# Reading a Zinc Ribbon Surface: Substitutions in a Nanobody Interface

The target is a putative zinc ribbon domain-containing protein from Flavobacteriaceae. Zinc ribbons are small folds, typically held together by cysteines that bind a zinc ion.

Target sequence: METIRTSKFCQSCGMPMKKDPQHGGLNKDGTKSADYCSYCYVNGEFTFKGNAKEMQAFCKEKMIEQGSSKFLAWLFTRSIPWLSRWRTKGK

The binding site poses a mixed chemical problem. Greasy and aromatic target residues (Met15, Pro21, Tyr39, Val42, Phe58, Met63) lie among polar and charged ones (Lys19, Gln22, Lys62, Glu65, Gln66). A binder has to cover the first group without leaving the second poorly matched.

The binder is a nanobody, numbered sequentially along its chain, which meets this site with its three variable loops, CDR1, CDR2 and CDR3.

Starting nanobody: EVQLVESGGGLVQAGGSLRLSCAASGSISDMNIMGWYRQAPGKQRVVVASINSHGLTIYSNSVKGRFTISRDNAKNTVYLQMNSLKPEDTAVYYCWLALLPYNVYWGQGTQVTVSS

Structure prediction before any mutation:
Amino acid sequence: METIRTSKFCQSCGMPMKKDPQHGGLNKDGTKSADYCSYCYVNGEFTFKGNAKEMQAFCKEKMIEQGSSKFLAWLFTRSIPWLSRWRTKGK
Amino acid sequence: EVQLVESGGGLVQAGGSLRLSCAASGSISDMNIMGWYRQAPGKQRVVVASINSHGLTIYSNSVKGRFTISRDNAKNTVYLQMNSLKPEDTAVYYCWLALLPYNVYWGQGTQVTVSS
């Protein structure tokens, strides 16, 4: 039995993939992304055009606006620059 | 802070059409998803359709080909065009808005009744 490999966290923004209401972003060929959430990835392209630091700041800000403490927002977003989108060329 | 206002429900004969609207007010970030779910009497609520801020749409199998979701980002408004309505589509339809990373907001619902 072949197991489809799927990241537990979006490799662009760090959100848990299972909390994505649309169940993954959309590849160019119309299949669902294994690595990127629907907020971040549509038709094979990233919707957020900034760099890793800008993504980290955006997500931290939105977590705080939505009721997270500054500490928790920092804690949950500190790994964003190490996600595969930001570590590899071209993506 | 974020409020959702639904409109467009009502009574219609089978085979007819209705268009639902849901306007979101407040501070709404670009990375969001809007959609609809419905709850028929005595049943659990089910997802109908959703559309993200960049146009990615998802439909449940029971409405594919009959319902079309669309949005106007300048107005933060989502629409559900419901064609070829069936009595099985009778339900309260709820608008929802999901903001990255956590928050989900829900409307008060609008009744859609399809008579045979």

Every structure and ranking here comes from a structural model; the effects are plausible predictions that no experiment has checked. Each variant is compared with the parent, meaning the best design so far.

## p.Ile33Val

Ile33, in CDR1 of the binder, packs against target Pro21, Gln22 and Tyr39. What happens when valine, slightly smaller but just as greasy, takes its place?

The variant ranks level with the parent, which stays as it is. Val33 keeps all three contacts, probably because the two side chains are so alike in size and character.

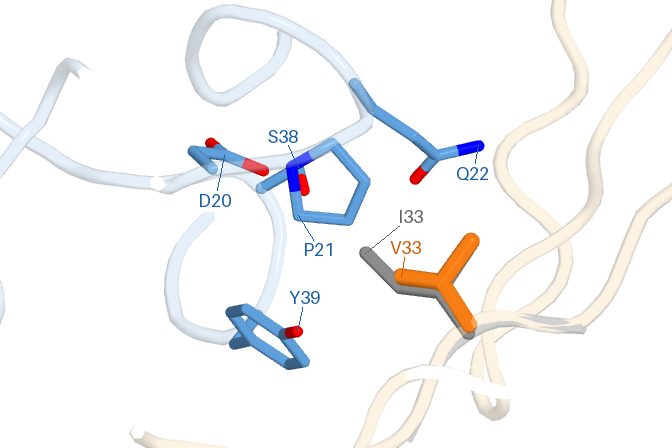
Close-up of p.Ile33Val, with the old side chain in gray, the new one in orange and target residues Asp20, Pro21, Gln22, Ser38 and Tyr39 in blue. The close-ups each come from a single predicted structure, whose polar contacts are dashed; only those that persist from model to model count as bonds in the text.

## p.Ser29Gly

Ser29, also in CDR1, rests against target Lys62. Glycine removes the side chain altogether. How much does the interface depend on it?

Very little, it seems: the two designs are predicted to bind about equally well, and Ser29 is retained. Gly29 has no steady contact with the target, and the binder's Met31 loses its touch on target Cys40. The small serine was probably contributing little.

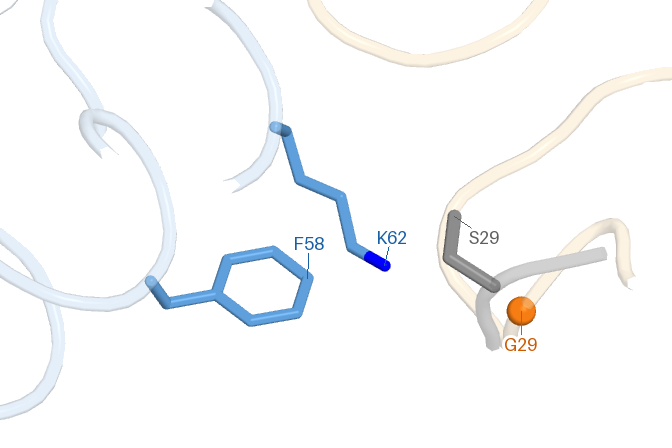
Close-up of p.Ser29Gly, with target residues Phe58 and Lys62.

## p.Ser29Tyr

Now the same position goes the other way, from a small side chain touching only target Lys62 to a large aromatic one with a hydroxyl group. Does the added bulk find a place?

This variant is expected to be a stronger binder, and it becomes the new parent. Tyr29 packs on target Phe58 as well as Lys62, and forms a hydrogen bond to target Gln66. Nearby, the binder's His54 gains target Val42, while Pro101 exchanges Met63 for Gln66. A likely reason is that tyrosine brings both an aromatic surface and a polar group to a patch that offers partners for each.

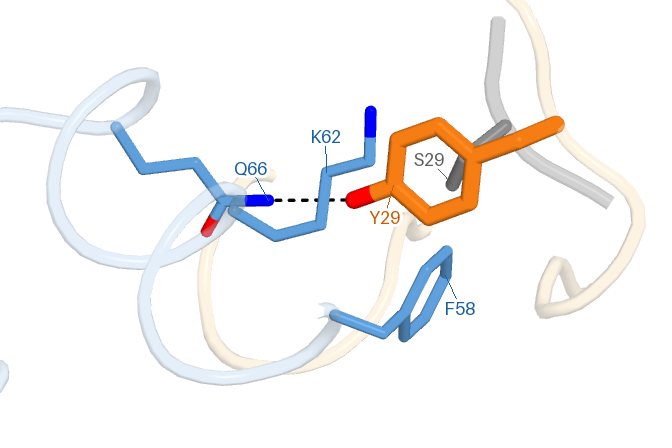
Close-up of p.Ser29Tyr, with target residues Phe58, Lys62 and Gln66.

## p.Ile33Val, again

With Tyr29 in place, the valine substitution is worth asking about once more. Ile33 still packs on target Pro21, Gln22 and Tyr39. Does the new neighbor in CDR1 change the answer?

It does not. The variant and the parent rank about the same, and Ile33 remains. Valine again touches the same three target residues, so the small loss of bulk still appears to be tolerated.

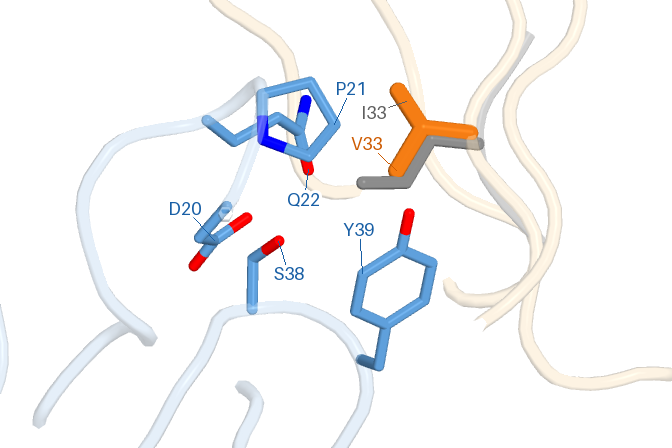
Close-up of p.Ile33Val in the design carrying Tyr29, with target residues Asp20, Pro21, Gln22, Ser38 and Tyr39.

## p.Leu100Tyr

Leu100, in CDR3, packs on target Cys13, Met15 and Tyr39, and its backbone hydrogen-bonds to target Gln66. Would a larger, aromatic side chain do better than this greasy one?

The model ranks the variant higher, and it is carried forward as the parent. Tyr100 keeps every contact of the leucine and adds target Phe58 and Cys59, while the binder's Tyr102 lets go of Met63. The broader aromatic side chain probably covers more of this greasy patch.

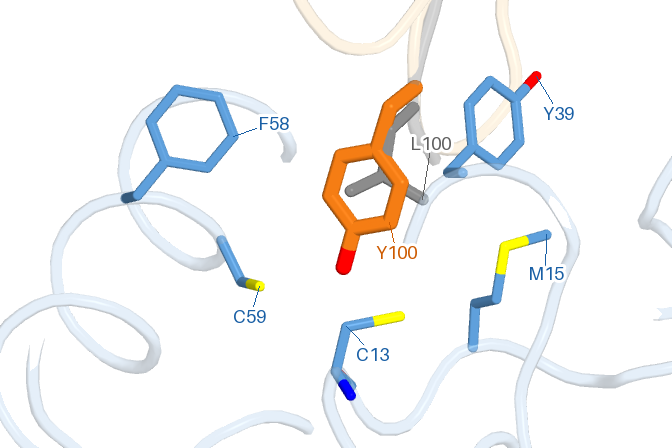
Close-up of p.Leu100Tyr, with target residues Cys13, Met15, Tyr39, Phe58 and Cys59.

## p.Asn52Phe

Asn52, in CDR2, uses its side chain to hydrogen-bond to the backbone of target Ser38. Phenylalanine offers a large greasy ring instead. Is that a fair exchange?

The variant is expected to be a far weaker binder, so Asn52 stays. The model gives no reliable placement for the altered complex, so there are no new contacts to read. One plausible reason is that phenylalanine is bulkier and cannot replace the lost polar interaction.

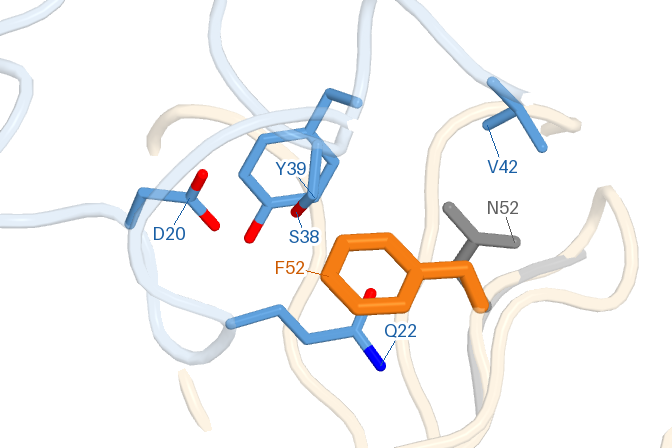
Close-up of p.Asn52Phe, the variant laid onto the earlier design's pose, with target residues Asp20, Gln22, Ser38, Tyr39 and Val42.

## p.Ile58Phe

The binder's Ile58, in CDR2, touches only target Gln22. Can a bigger, aromatic side chain make more of the spot?

There is no predicted gain or loss, and the parent keeps its isoleucine. The new phenylalanine makes only marginal contact with target Gln22. Around it, Leu56 gains Gln22, Pro101 and Tyr102 each gain Met63, and Tyr100 loses the target's Phe58. These small shifts may simply offset one another.

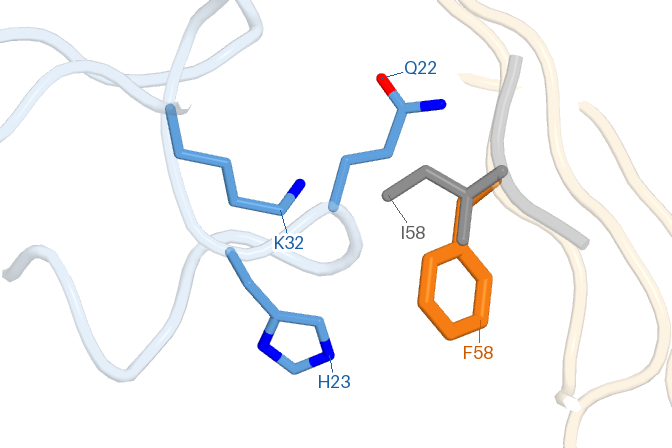
Close-up of p.Ile58Phe, with target residues Gln22, His23 and Lys32.

## p.Tyr102Ile

In the current parent, Tyr102 of CDR3 packs on target Pro16 and Lys19, while its backbone hydrogen-bonds to target Gln66. What is lost if isoleucine replaces the aromatic ring?

In ranking, nothing clear: the variant matches the parent, and Tyr102 is kept. Ile102 gives up Pro16 and Lys19 but packs on Gln66, and the backbone hydrogen bond survives. Pro101 also picks up target Met63. The tyrosine's own contacts are probably worth little here.

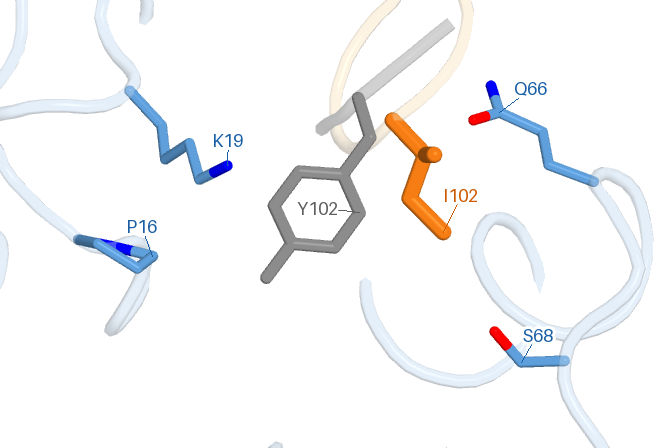
Close-up of p.Tyr102Ile, with target residues Pro16, Lys19, Gln66 and Ser68.

## p.Pro101Val

Pro101, in CDR3, packs on target Lys62. Valine is similar in size and also greasy, but lacks proline's ring. Does that difference matter?

It matters a great deal in the prediction: the variant ranks far lower, and the proline stays. Val101 loses Lys62 and gains a backbone hydrogen bond to target Gln66, while neighboring Leu99 loses its own. Leu56 gains a contact with Gln22. Proline stiffens a backbone, so its loss may unsettle the loop, though the contacts do not prove this.

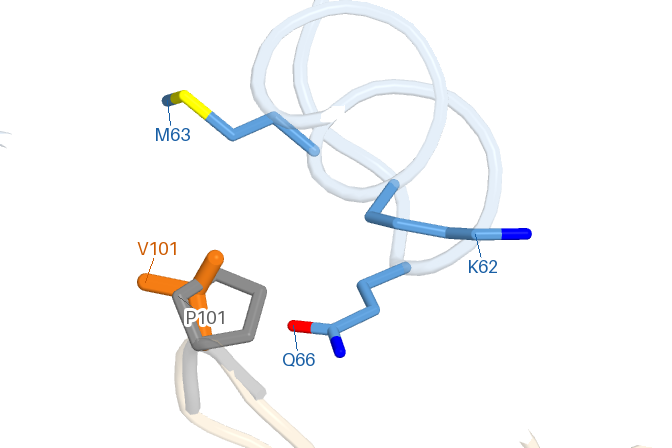
Close-up of p.Pro101Val, with target residues Lys62, Met63 and Gln66.

## p.Asn103Ser

Asn103, at the end of the CDR3 contact region, packs on target Gln66 and hydrogen-bonds to it through its backbone. Can the smaller, polar serine serve as well?

It can, according to the model, which separates the two designs by nothing meaningful; the parent is unchanged. Ser103 keeps both interactions and adds another hydrogen bond to Gln66. Why that addition brings no benefit is not evident from the contacts.

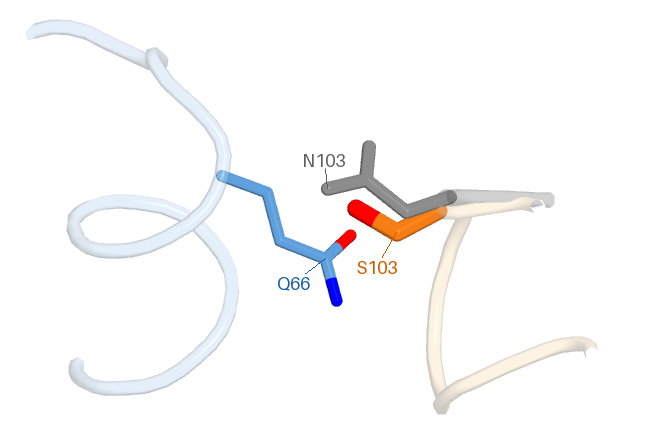
Close-up of p.Asn103Ser, with target residue Gln66.

## p.His54Asp

His54, in CDR2, packs on target Val42 and Thr47. What follows from putting a smaller, negatively charged side chain there?

A much weaker binder is predicted, and His54 is retained. No trustworthy arrangement of the complex emerges, so the cause cannot be read from contacts. A charged group beside greasy Val42 is a likely mismatch.

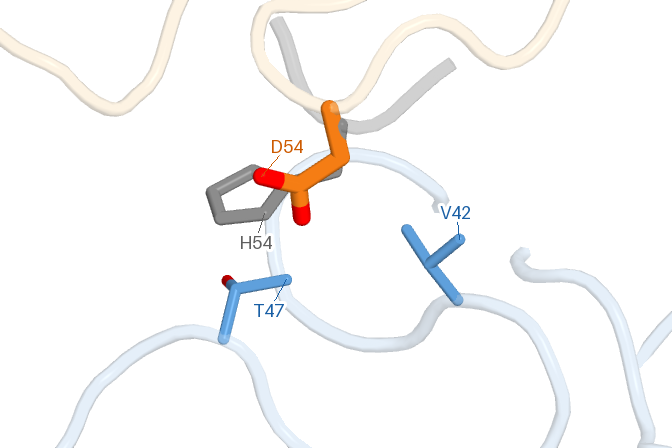
Close-up of p.His54Asp, with target residues Val42 and Thr47.

## p.Ile58Thr

Back at position 58, where the binder's isoleucine packs on target Gln22, threonine is smaller and more polar. Does the site notice?

The ranking barely registers it, and the parent stands. Thr58 still packs on Gln22, a polar residue that can plausibly accept either kind of neighbor.

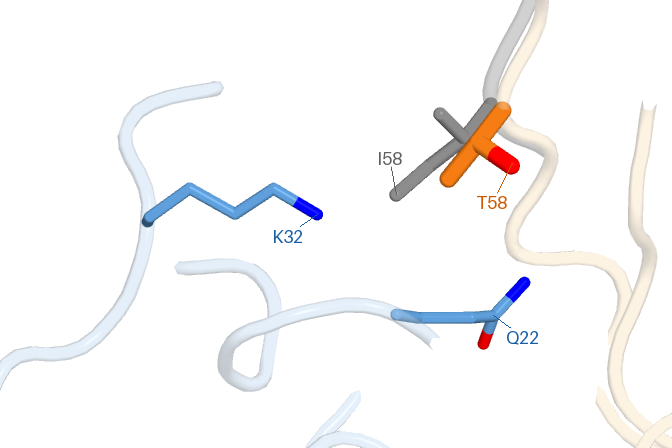
Close-up of p.Ile58Thr, with target residues Gln22 and Lys32.

## p.Asn52Asp

Asn52 hydrogen-bonds through its side chain to the backbone of target Ser38. Aspartate has nearly the same size and shape, but carries a negative charge. Is shape enough?

Apparently not: this variant ranks far below the parent, and asparagine remains. The model again fails to settle on a dependable complex. Since size hardly changes, the added charge is the likeliest problem.

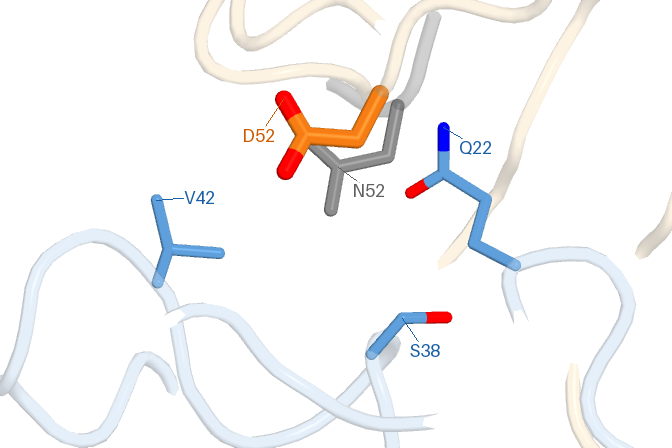
Close-up of p.Asn52Asp, with target residues Gln22, Ser38 and Val42.

## p.Pro101Thr

Pro101 packs on target Lys62. Threonine is of similar size, more polar and, like valine, without the ring. Can polarity rescue the position?

The variant is expected to bind far more weakly, and Pro101 is kept. Yet Thr101 itself touches more of the target: Lys62, Met63 and Gln66, plus a backbone hydrogen bond to Gln66. The losses lie elsewhere, as Tyr29 and Leu99 each give up a hydrogen bond to Gln66 and Tyr100 loses the target's Phe58. Proline's stiffness may help hold these neighbors in place.

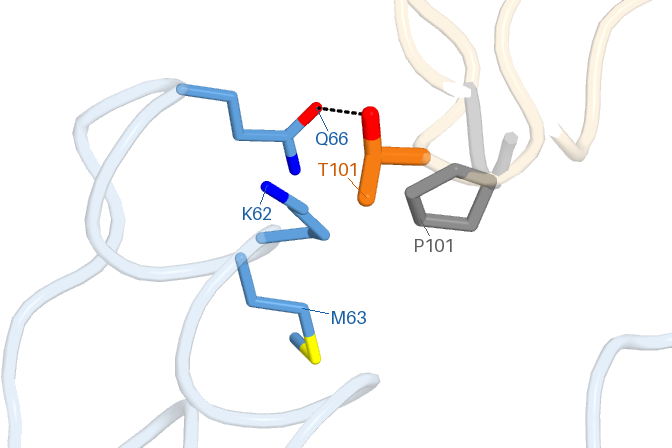
Close-up of p.Pro101Thr, with target residues Lys62, Met63 and Gln66.

## p.Tyr100Phe

Tyr100 packs on target Cys13, Met15, Tyr39, Phe58 and Cys59, with a backbone hydrogen bond to Gln66. Phenylalanine keeps the ring and drops the hydroxyl. Which part counts?

Parent and variant come out even, so tyrosine stays. Phe100 reproduces every contact, which suggests that the aromatic ring does the work and the hydroxyl adds little.

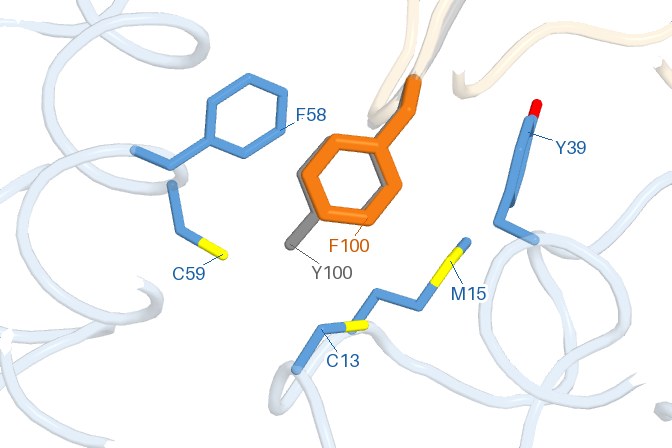
Close-up of p.Tyr100Phe, with target residues Cys13, Met15, Tyr39, Phe58 and Cys59.

## p.Ile33Tyr

Ile33 packs on target Pro21, Gln22 and Tyr39. Would tyrosine, much larger and aromatic, suit this position too?

The model places this variant far below the parent, which is unchanged. It offers no convincing pose, so the new side chain's surroundings are unknown. Tyrosine may simply be too bulky where isoleucine and valine both fit.

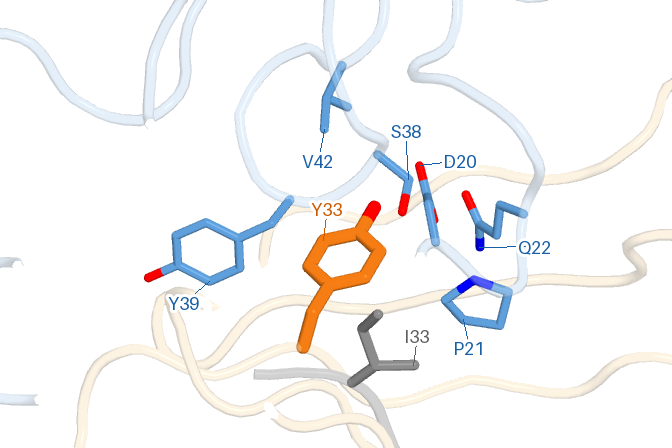
Close-up of p.Ile33Tyr, with target residues Asp20, Pro21, Gln22, Ser38, Tyr39 and Val42.

## p.Asn103Asp

Asn103 packs on target Gln66 and hydrogen-bonds to it through its backbone. Does a negative charge upset this arrangement?

No appreciable change is predicted, and asparagine is retained. Asp103 preserves both interactions. The backbone hydrogen bond does not rely on the side chain's identity, which may be why the position is forgiving.

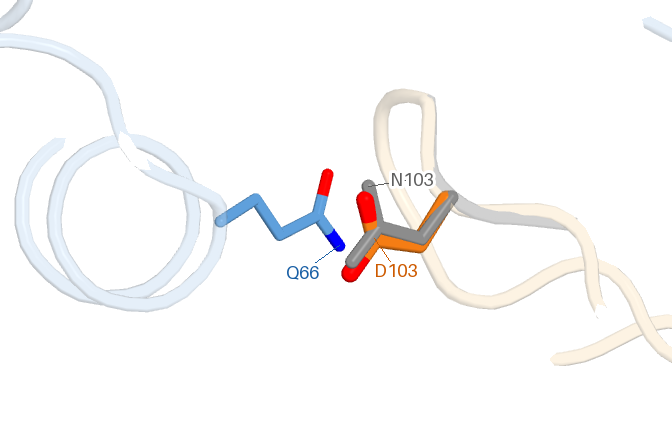
Close-up of p.Asn103Asp, with target residue Gln66.

## p.Tyr100Asn

Tyr100 covers target Cys13, Met15, Tyr39, Phe58 and Cys59. What if a small, polar asparagine stands there instead?

The variant is predicted to be a far weaker binder, and Tyr100 stays. The complex cannot be placed with confidence. Asparagine has neither the ring nor the greasy surface to cover this patch, which probably explains the drop.

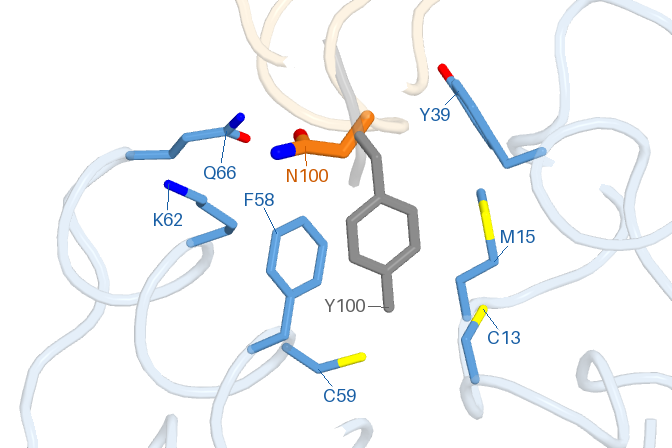
Close-up of p.Tyr100Asn, the variant laid onto the earlier design's pose, with target residues Cys13, Met15, Tyr39, Phe58, Cys59, Lys62 and Gln66.

## p.Tyr29Asp

Tyr29 packs on target Phe58 and Lys62 and hydrogen-bonds to Gln66. Aspartate could pair its negative charge with positive Lys62. Is that a better use of the position?

The variant ranks lower, though not drastically, and tyrosine is kept. Asp29 does form a salt bridge with Lys62, and Tyr100 gains a contact with that lysine. But Phe58 and the hydrogen bond to Gln66 are lost, and the new charge sits near target Glu65, also negative. The salt bridge probably does not repay those costs.

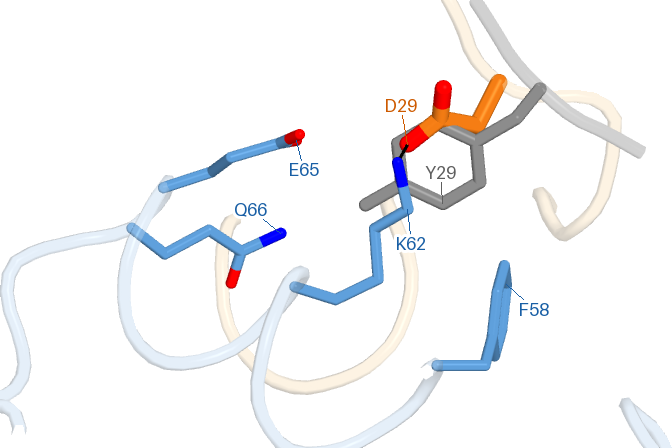
Close-up of p.Tyr29Asp, with target residues Phe58, Lys62, Glu65 and Gln66.

## The best design

The overall best design carries two substitutions, p.Ser29Tyr and p.Leu100Tyr, and is predicted to be a far stronger binder than the starting nanobody.

Final nanobody: EVQLVESGGGLVQAGGSLRLSCAASGSIYDMNIMGWYRQAPGKQRVVVASINSHGLTIYSNSVKGRFTISRDNAKNTVYLQMNSLKPEDTAVYYCWLALYPYNVYWGQGTQVTVSS

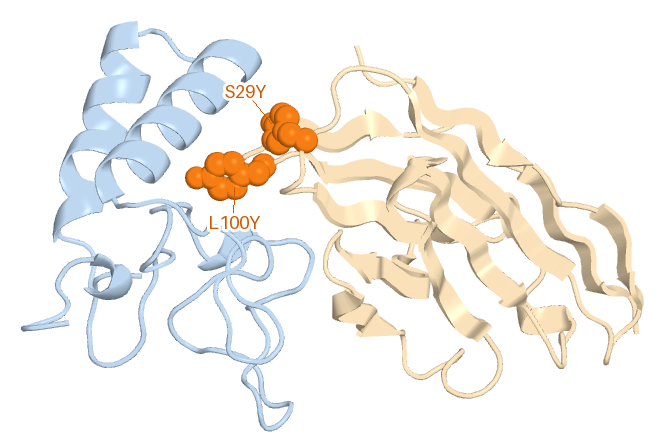
The whole final complex, with the target in pale blue, the binder in pale orange and the side chains that differ from the start as orange spheres.

## What this target wants from a binder

The predictions favor an aromatic side chain at position 100, set against target Cys13, Met15, Tyr39, Phe58 and Cys59. Tyrosine and phenylalanine serve equally, leucine less well, and asparagine very poorly. At position 29 they favor tyrosine, which reaches Phe58, Lys62 and Gln66; serine and glycine do less, and aspartate's pairing with Lys62 is no substitute.

Position 33 calls for a mid-sized greasy residue, isoleucine or valine, and not tyrosine. Position 52 favors asparagine facing Ser38, since both a greasy ring and a negative charge fare badly. Proline is strongly preferred at 101 over valine or threonine, perhaps for its stiffness. Histidine suits 54 better than aspartate, the only alternative tried.

Positions 58, 102 and 103 tolerate every change tested, so they offer freedom more than binding strength, as far as the model can tell. The backbone hydrogen bonds from CDR3 to target Gln66 recur throughout and look worth preserving. The main things to avoid are negative charge at 29, 52 and 54, excess bulk at 33, and the loss of the aromatic ring at 100.